The starting design is a 68-residue minibinder, two helices joined by a loop, with no reliably predicted way of sitting on its target, a DUF1093 domain-containing protein from Pediococcus acidilactici.

Target: MGKKGLLLALISVLLLTFWKYYDDNYRYDTAYAVVKENPKAKRHIWRDEKNHQEVSYTFKYKFHFVLNNGEERDINYYLVKDKPVPLKMGKIVKAGINKEYVISKLQGVAGGHLPDNVKQKLE

Starting binder: DVDKILSILDKIEEFFEKEIFDNLFGGVDDDDGAYNLQAVEQMKKPKDFFRKLRESVIDIYKIIESLN

Folding the sequences together gives this model.
């Protein structure tokens, strides 16, 4: 067995390790929620490495997500933006979630694009 | 040989961090610059993971070299 065989074995182990890591931490389920909160913006002032003043705004949400299978989860979400404009009340959002976090971007969804079982629970 | 493996691992890490931060833990698809605050903590885990992998690759290579 040559050094090339050992290197191939090492690469294979790395790929399997990476796949398991990804599957354990970043696999998500599709879920839907309605924006039912209008939180106050929490203003933060900070300075970057060049000592330029930066302003950001944090909005704290607790989303009630409904998954494609009808399962429901409450997920906290902390949105950071450069403007003090929260999400629009009544907006329907689609996201990938795991048990604790919103993993993907929030996507606006028109009501006609919701699965039937999700529509029933969101209403 | 080991340098090639480490270089590949560095490229995988760069791709992973870029894709995760830009595409998976983003904020809102119609609001550029918005992001999910919780993503910051989740990005720390990949850095520790890849650091440990690099250390393991180096350790294994040293063992293989010592067999000569």
């Amino acid at each position: 067995m040559g050094k090339k065989g050992l290197l191939l074995a090492l690469i294979s182990v790395l790929l399997l390790t990476f796949w398991k890591y990804y599957d354990d931490n970043y696999r998500y389920d599709t879920a839907y929620a309605v924006v039912k909160e209008n939180p106050k913006a929490k203003r933060h002032i900070w300075r970057d490495e060049k000592n330029h003043q930066e302003v950001s705004y944090t909005f704290k949400y607790k989303f009630h997500f409904v998954l494609n299978n009808g399962e429901e989860r409450d997920i906290n979400y902390y949105l950071v933006k450069d403007k003090p404009v929260p999400l629009k009340m009544g907006k329907i959002v689609k996201a990938g979630i795991n048990k604790e976090y919103v993993i993907s971007k929030l996507q606006g969804v028109a009501g006609g694009h919701l699965p039937d079982n999700v529509k029933q629970k969101l209403e | 040989d080991v340098d090639k493996i480490l270089s590949i691992l560095d490229k995988i890490e760069e791709f992973f961090e870029k894709e995760i931060f830009d595409n998976l833990f983003g904020g809102v698809d119609d609001d550029d610059g918005a992001y999910n605050l919780q993503a910051v903590e989740q990005m720390k885990k990949p850095k520790d993971f890849f650091r440990k992998l690099r250390e393991s690759v180096i350790d294994i290579y040293k063992i293989i070299e010592s067999l000569n």

Nothing here is measured: both the structures and the effects on binding are computed. Each variant makes swaps in the best binder so far, called the reference, and is compared with it.

## D29E and Y35I

Problem: Binder loop residues Asp29 and Tyr35 have no dependable contacts. Does the D29E, Y35I variant bind less well than the start?

Solution: No, it is predicted to bind about as well. Its placement stays uncertain, and neither swap is kept.

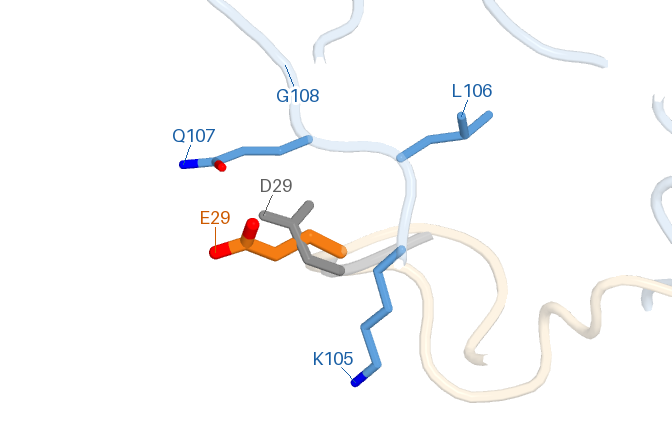
D29E near target Lys105, Leu106, Gln107 and Gly108, with the old side chain gray, the new one orange and the target blue. These views use one predicted model apiece and draw its polar contacts as dashes; the description keeps to bonds found in a majority of the models.

## F16Y and F49Y

Problem: F16Y and F49Y add a hydroxyl to a ring in each binder helix. Should we worry about wrecking binding?

Solution: No, predicted binding seems undisturbed. The binder still has no clear seat, and the reference stands.

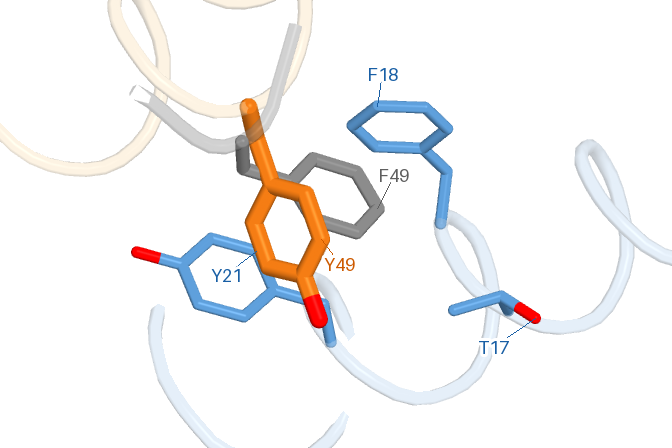
F49Y beside target Thr17, Phe18 and Tyr21, with the old binder overlaid on the new pose.

## A34P and L53Y

Problem: Would A34P in the loop and L53Y in the second helix count as affinity maturation?

Solution: No, predicted affinity erodes, and both are dropped. Proline restricts the backbone and tyrosine adds bulk, but without a trustworthy pose the cause is unclear.

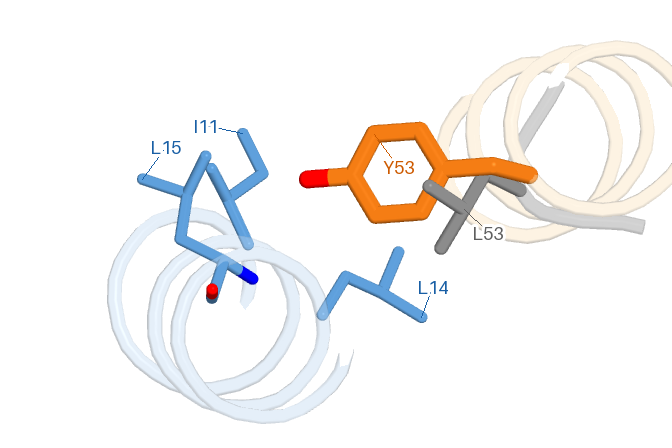
L53Y near target Ile11, Leu14 and Leu15, with the old binder overlaid on the new pose.

## F49Y and N68Q

Problem: Does F49Y damage the interface when paired with N68Q at the binder's tail?

Solution: No, modelled binding holds about level. The pose remains unresolved, and the start remains the reference.

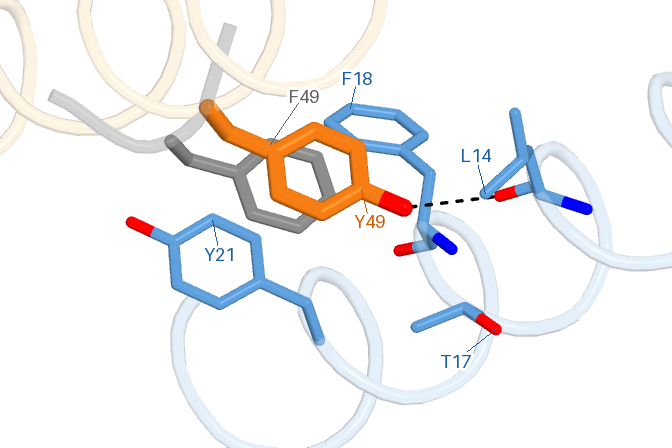
F49Y with target Leu14, Thr17, Phe18 and Tyr21.

## I5L and I20V

Problem: Suppose I5L and I20V reshape hydrophobic side chains in the first helix. Is that an upgrade?

Solution: No, the prediction is more of a wash. No convincing placement emerges, and neither swap stays.

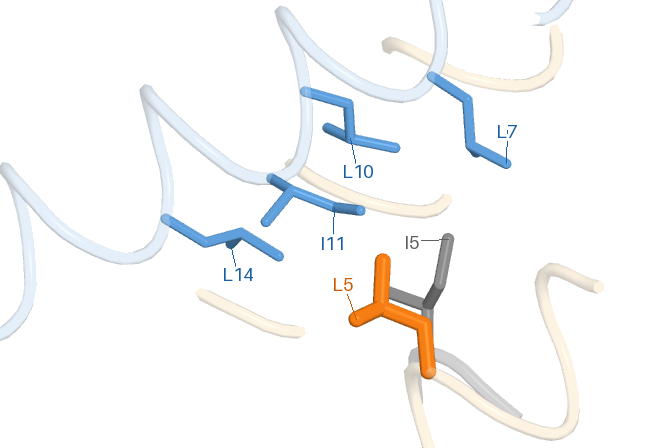
I5L with target Leu7, Leu10, Ile11 and Leu14.

## P46D

Problem: Binder Pro46 lies in the second helix, without an identifiable partner. Any binding penalty from P46D?

Solution: None; it brings a large predicted bonus and becomes the reference. The binder now has a defined pose, with Asp46 nestling against and hydrogen bonding to target Tyr21 and Tyr26. A backbone hydrogen bond also links it to Tyr21. Carboxylates suit tyrosine hydroxyls, and removing proline may also help the helix.

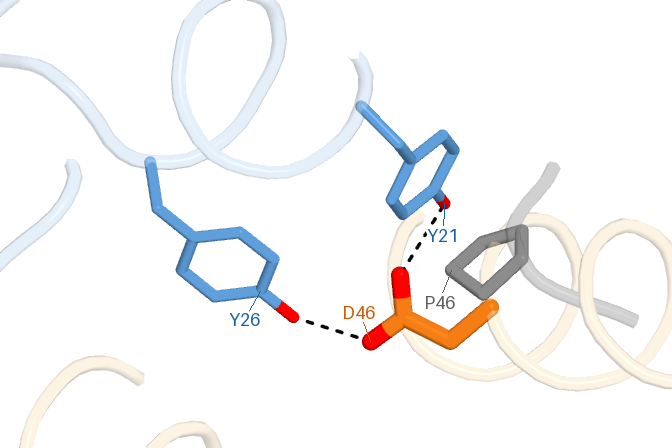
P46D with target Tyr21 and Tyr26.

## V28E

Problem: Binder loop residue Val28 rests against target Leu79. Does the V28E variant bind less well than the reference?

Solution: No, about as well in the prediction, so it is set aside. Glu28 only grazes target Lys105. The loop loses hydrogen bonds to target Tyr77 and Leu106, while binder Asn36 gains one to the backbone of target Ser104, perhaps compensating.

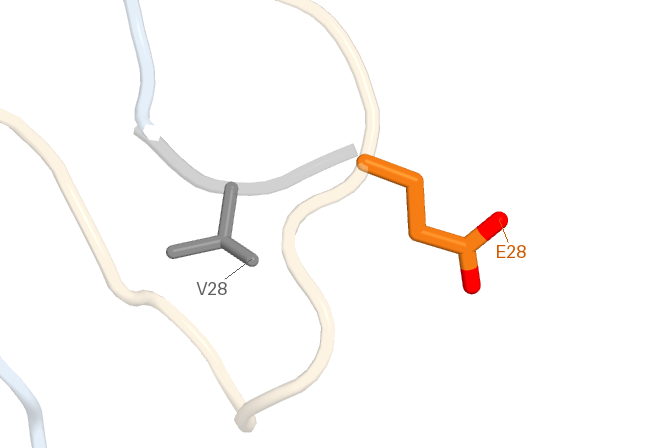
V28E, with the old binder overlaid on the new pose and no target residue near enough to draw.

## L37A and F49M

Problem: In the binder's second helix, Leu37 touches target Tyr78 and Val80, while Phe49 covers target Thr17, Phe18 and Tyr21. Should L37A with F49M worry us?

Solution: Yes, binding is predicted to worsen, and both are discarded. Ala37 keeps its packing and backbone bond with Tyr78 but loses Val80, and Met49 reaches only Tyr21. Thinner hydrophobic packing at either site could be responsible.

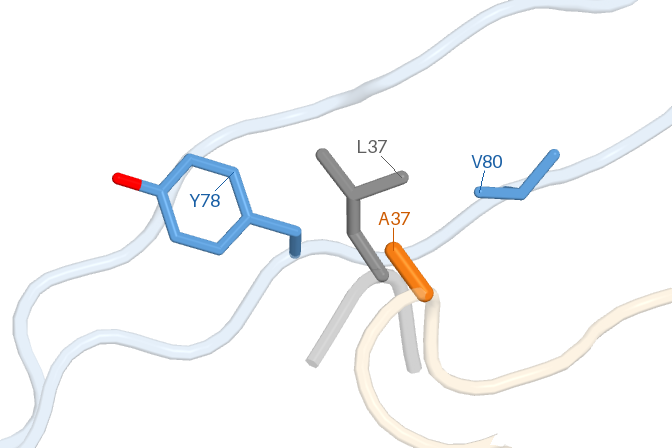
L37A with target Tyr78 and Val80.

## L24V and N36M

Problem: Binder Leu24, in the first helix, touches target Tyr26 and pairs backbones with target Lys105. Binder loop residue Asn36 meets target Tyr77 and hydrogen bonds to the backbone of target Val102. Would L24V with N36M mature affinity?

Solution: No, computed affinity stays flat, leaving the reference unchanged. Val24 contacts target Tyr26, Tyr28 and Ile103, and Met36 spreads over target Tyr77 and Val102 through Ser104. Added packing may offset the lost hydrogen bonds.

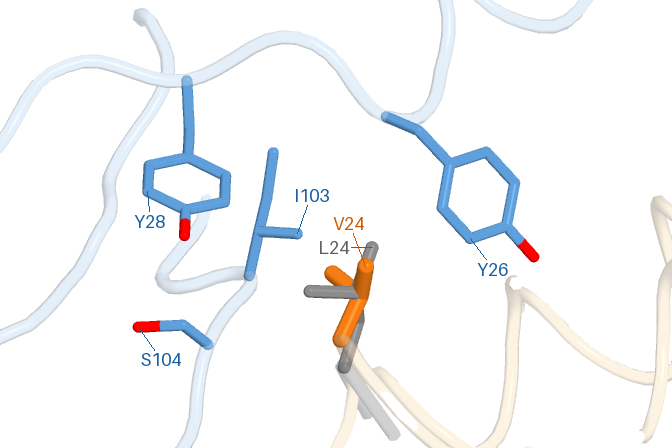
L24V with target Tyr26, Tyr28, Ile103 and Ser104.

## D46K and F49E

Problem: Binder Asp46 bonds to target Tyr21 and Tyr26, and binder Phe49 lies on the patch around target Phe18. Does D46K with F49E damage the interface?

Solution: Yes, predicted binding suffers badly, and the pair is rejected. Both new residues hydrogen bond to Tyr21, but Lys46 loses Tyr26 and Glu49 gives up the ring's packing. Either loss could matter.

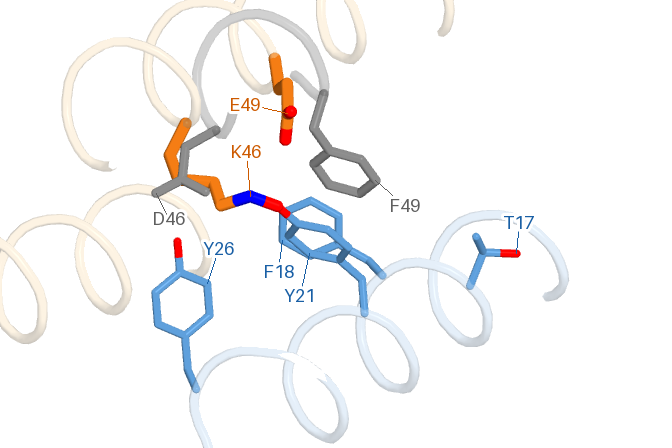
D46K and F49E with target Thr17, Phe18, Tyr21 and Tyr26.

## I20L and D46R

Problem: Binder Ile20, in the first helix, leans on target Tyr22 and Tyr26, while binder Asp46 bridges target Tyr21 and Tyr26. Would I20L with D46R be an upgrade?

Solution: No, it is a steep predicted downgrade, and the reference stays. Leu20 keeps only Tyr26, and Arg46 scarcely reaches its tyrosines. As with lysine, a long positive side chain seems a poor substitute for aspartate, though neither is tested alone.

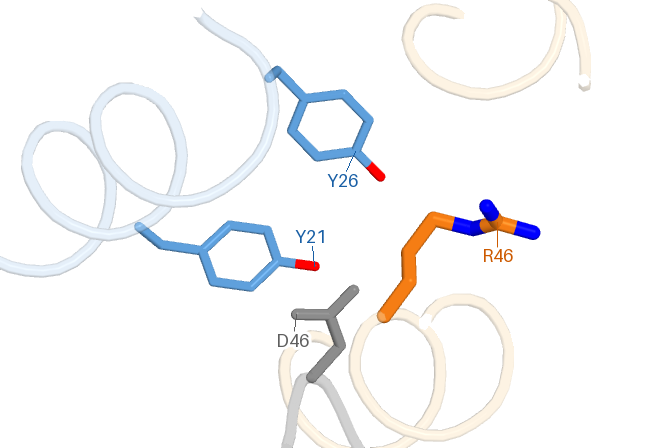
D46R with target Tyr21 and Tyr26.

## Q38E and V57A

Problem: On the binder's second helix, Gln38 touches target Tyr101 and Val57 touches target Leu14. Any penalty from Q38E with V57A?

Solution: None is predicted, and no bonus either, so neither is kept. Both new residues retain their partners, suggesting some tolerance here.

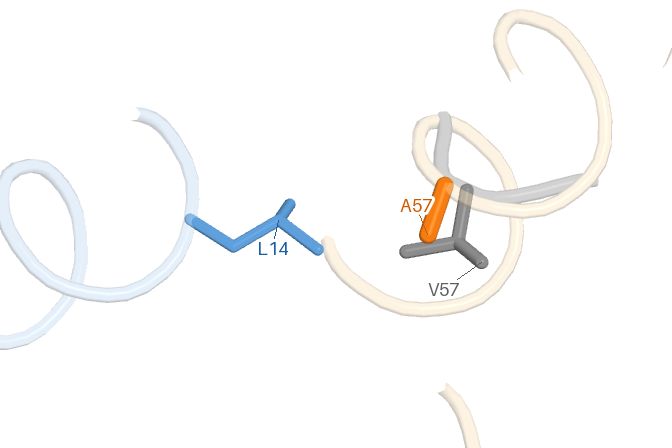
V57A with target Leu14.

## V28E and L53I

Problem: Binder Val28 contacts target Leu79, and binder Leu53 contacts target Leu14. Does the V28E, L53I variant bind less well than the reference?

Solution: No, it is predicted to bind better, and both swaps carry forward. Glu28 has no lasting target contact, while Ile53 reaches target Phe18 as well as Leu14. Since V28E alone changes little, L53I probably drives the gain by fitting this hydrophobic surface better.

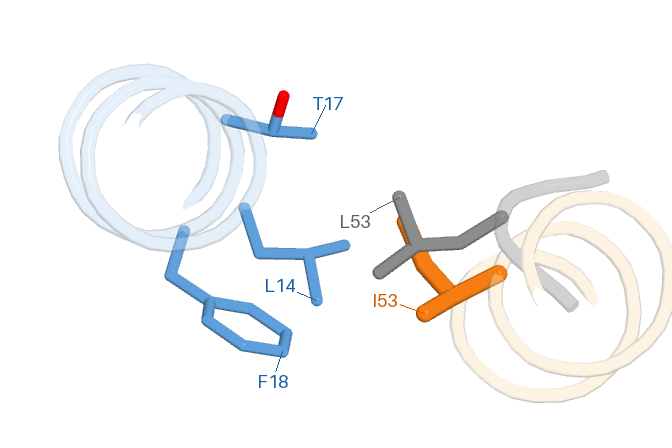
L53I with target Leu14, Thr17 and Phe18.

## L9V and L24Y

Problem: In the binder's first helix, Leu9 touches target Phe18, while Leu24 now meets target Tyr26 and Tyr28 and pairs backbones with target Lys105. Should we fear that L9V with L24Y wrecks binding?

Solution: No, binding is expected to improve, and this becomes the reference. Val9 keeps Phe18, and Tyr24 trades the old contacts for target Ile103. Binder Phe15, Phe16 and Glu19 gain contacts with target Tyr22 as binder Ile20 leaves it. This resettling may explain the gain, but neither swap can be credited alone.

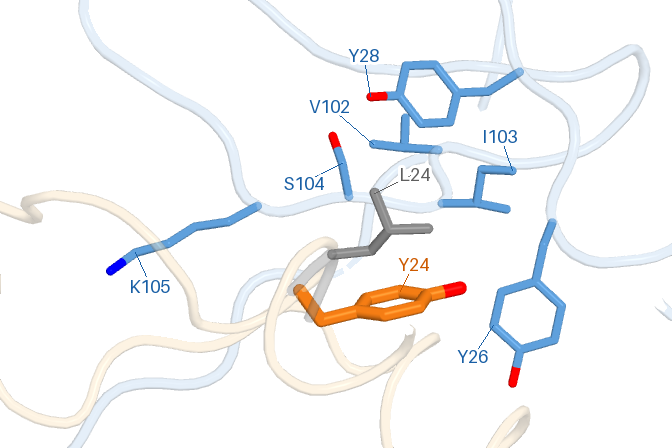
L24Y with target Tyr26, Tyr28 and Val102 through Lys105.

## I12F and Q42L

Problem: Binder Ile12, in the first helix, touches target Phe18. Binder Gln42, in the second, hydrogen bonds to target Asn25 and rests on target Tyr26. Would I12F with Q42L mature affinity?

Solution: No, predicted affinity erodes sharply, and both are dropped. Phe12 adds target Leu15, but Leu42 keeps only Tyr26, and binder Ile53 loses target Leu14. The missing hydrogen bond or crowding by the new ring may be to blame.

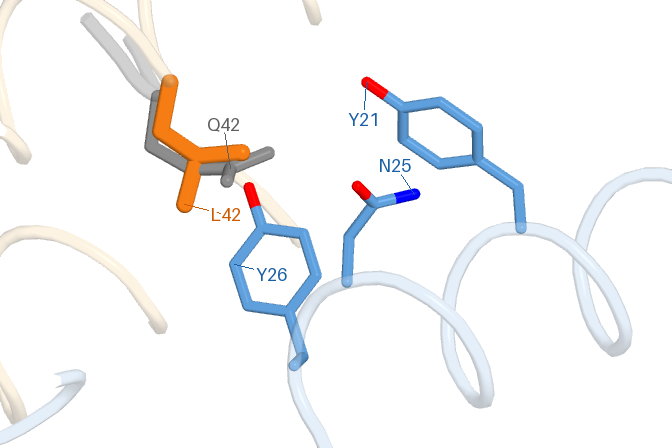
Q42L with target Tyr21, Asn25 and Tyr26.

## E19L and S56F

Problem: Binder Glu19, in the first helix, lies against target Tyr22 and Tyr26, hydrogen bonding to the former. Binder Ser56, in the second, has no consistent partner. Does E19L with S56F damage the interface?

Solution: No, modelled binding likely holds, and the reference stands. Leu19 keeps the packing without the hydrogen bond, while Phe56 reaches target Leu10 and Leu14. Gains and losses may cancel.

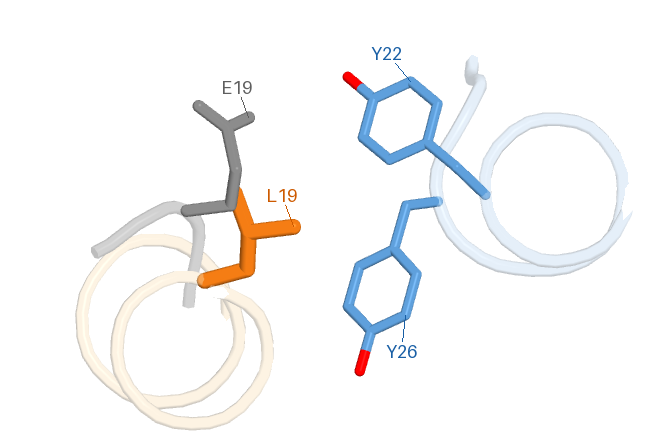
E19L with target Tyr22 and Tyr26.

## What this target wants

The best design carries L9V, L24Y, V28E, P46D and L53I. It has a confidently modelled interface and is predicted to bind far better than the start.

Final binder: DVDKILSIVDKIEEFFEKEIFDNYFGGEDDDDGAYNLQAVEQMKKDKDFFRKIRESVIDIYKIIESLN

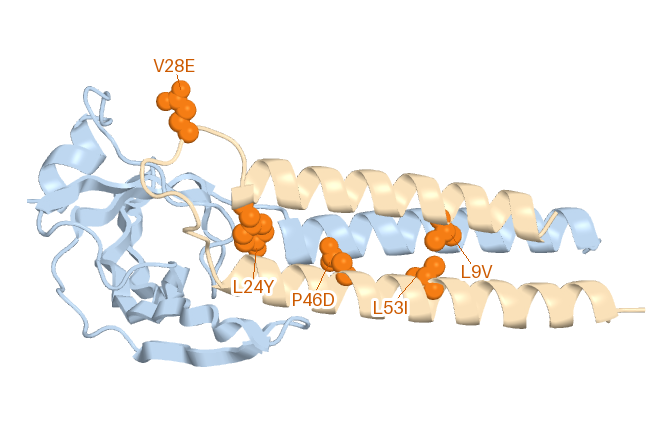
The final complex, with the target pale blue, the binder pale orange and side chains that differ from the start as orange spheres.

Above all, the predictions favor aspartate at binder position 46, bonding to target Tyr21 and Tyr26. Nearby, they appear to prefer a polar side chain such as binder Gln42 facing target Asn25.

They also favor hydrophobic cover along the target helix around Leu14 and Phe18, supplied by the binder's aromatic Phe49 and branched Ile53, Val9 and Ile12. Binder Tyr35 and Leu37 pair backbones with the target strand at Val80 and Tyr78, while binder Tyr24 rests on target Ile103.

The predictions argue against proline at binder position 46. On the weaker evidence of paired swaps, they also discourage positive charge there, shrinking Leu37, removing the ring at 49, making 42 nonpolar, and placing bulky rings at 12 or 53.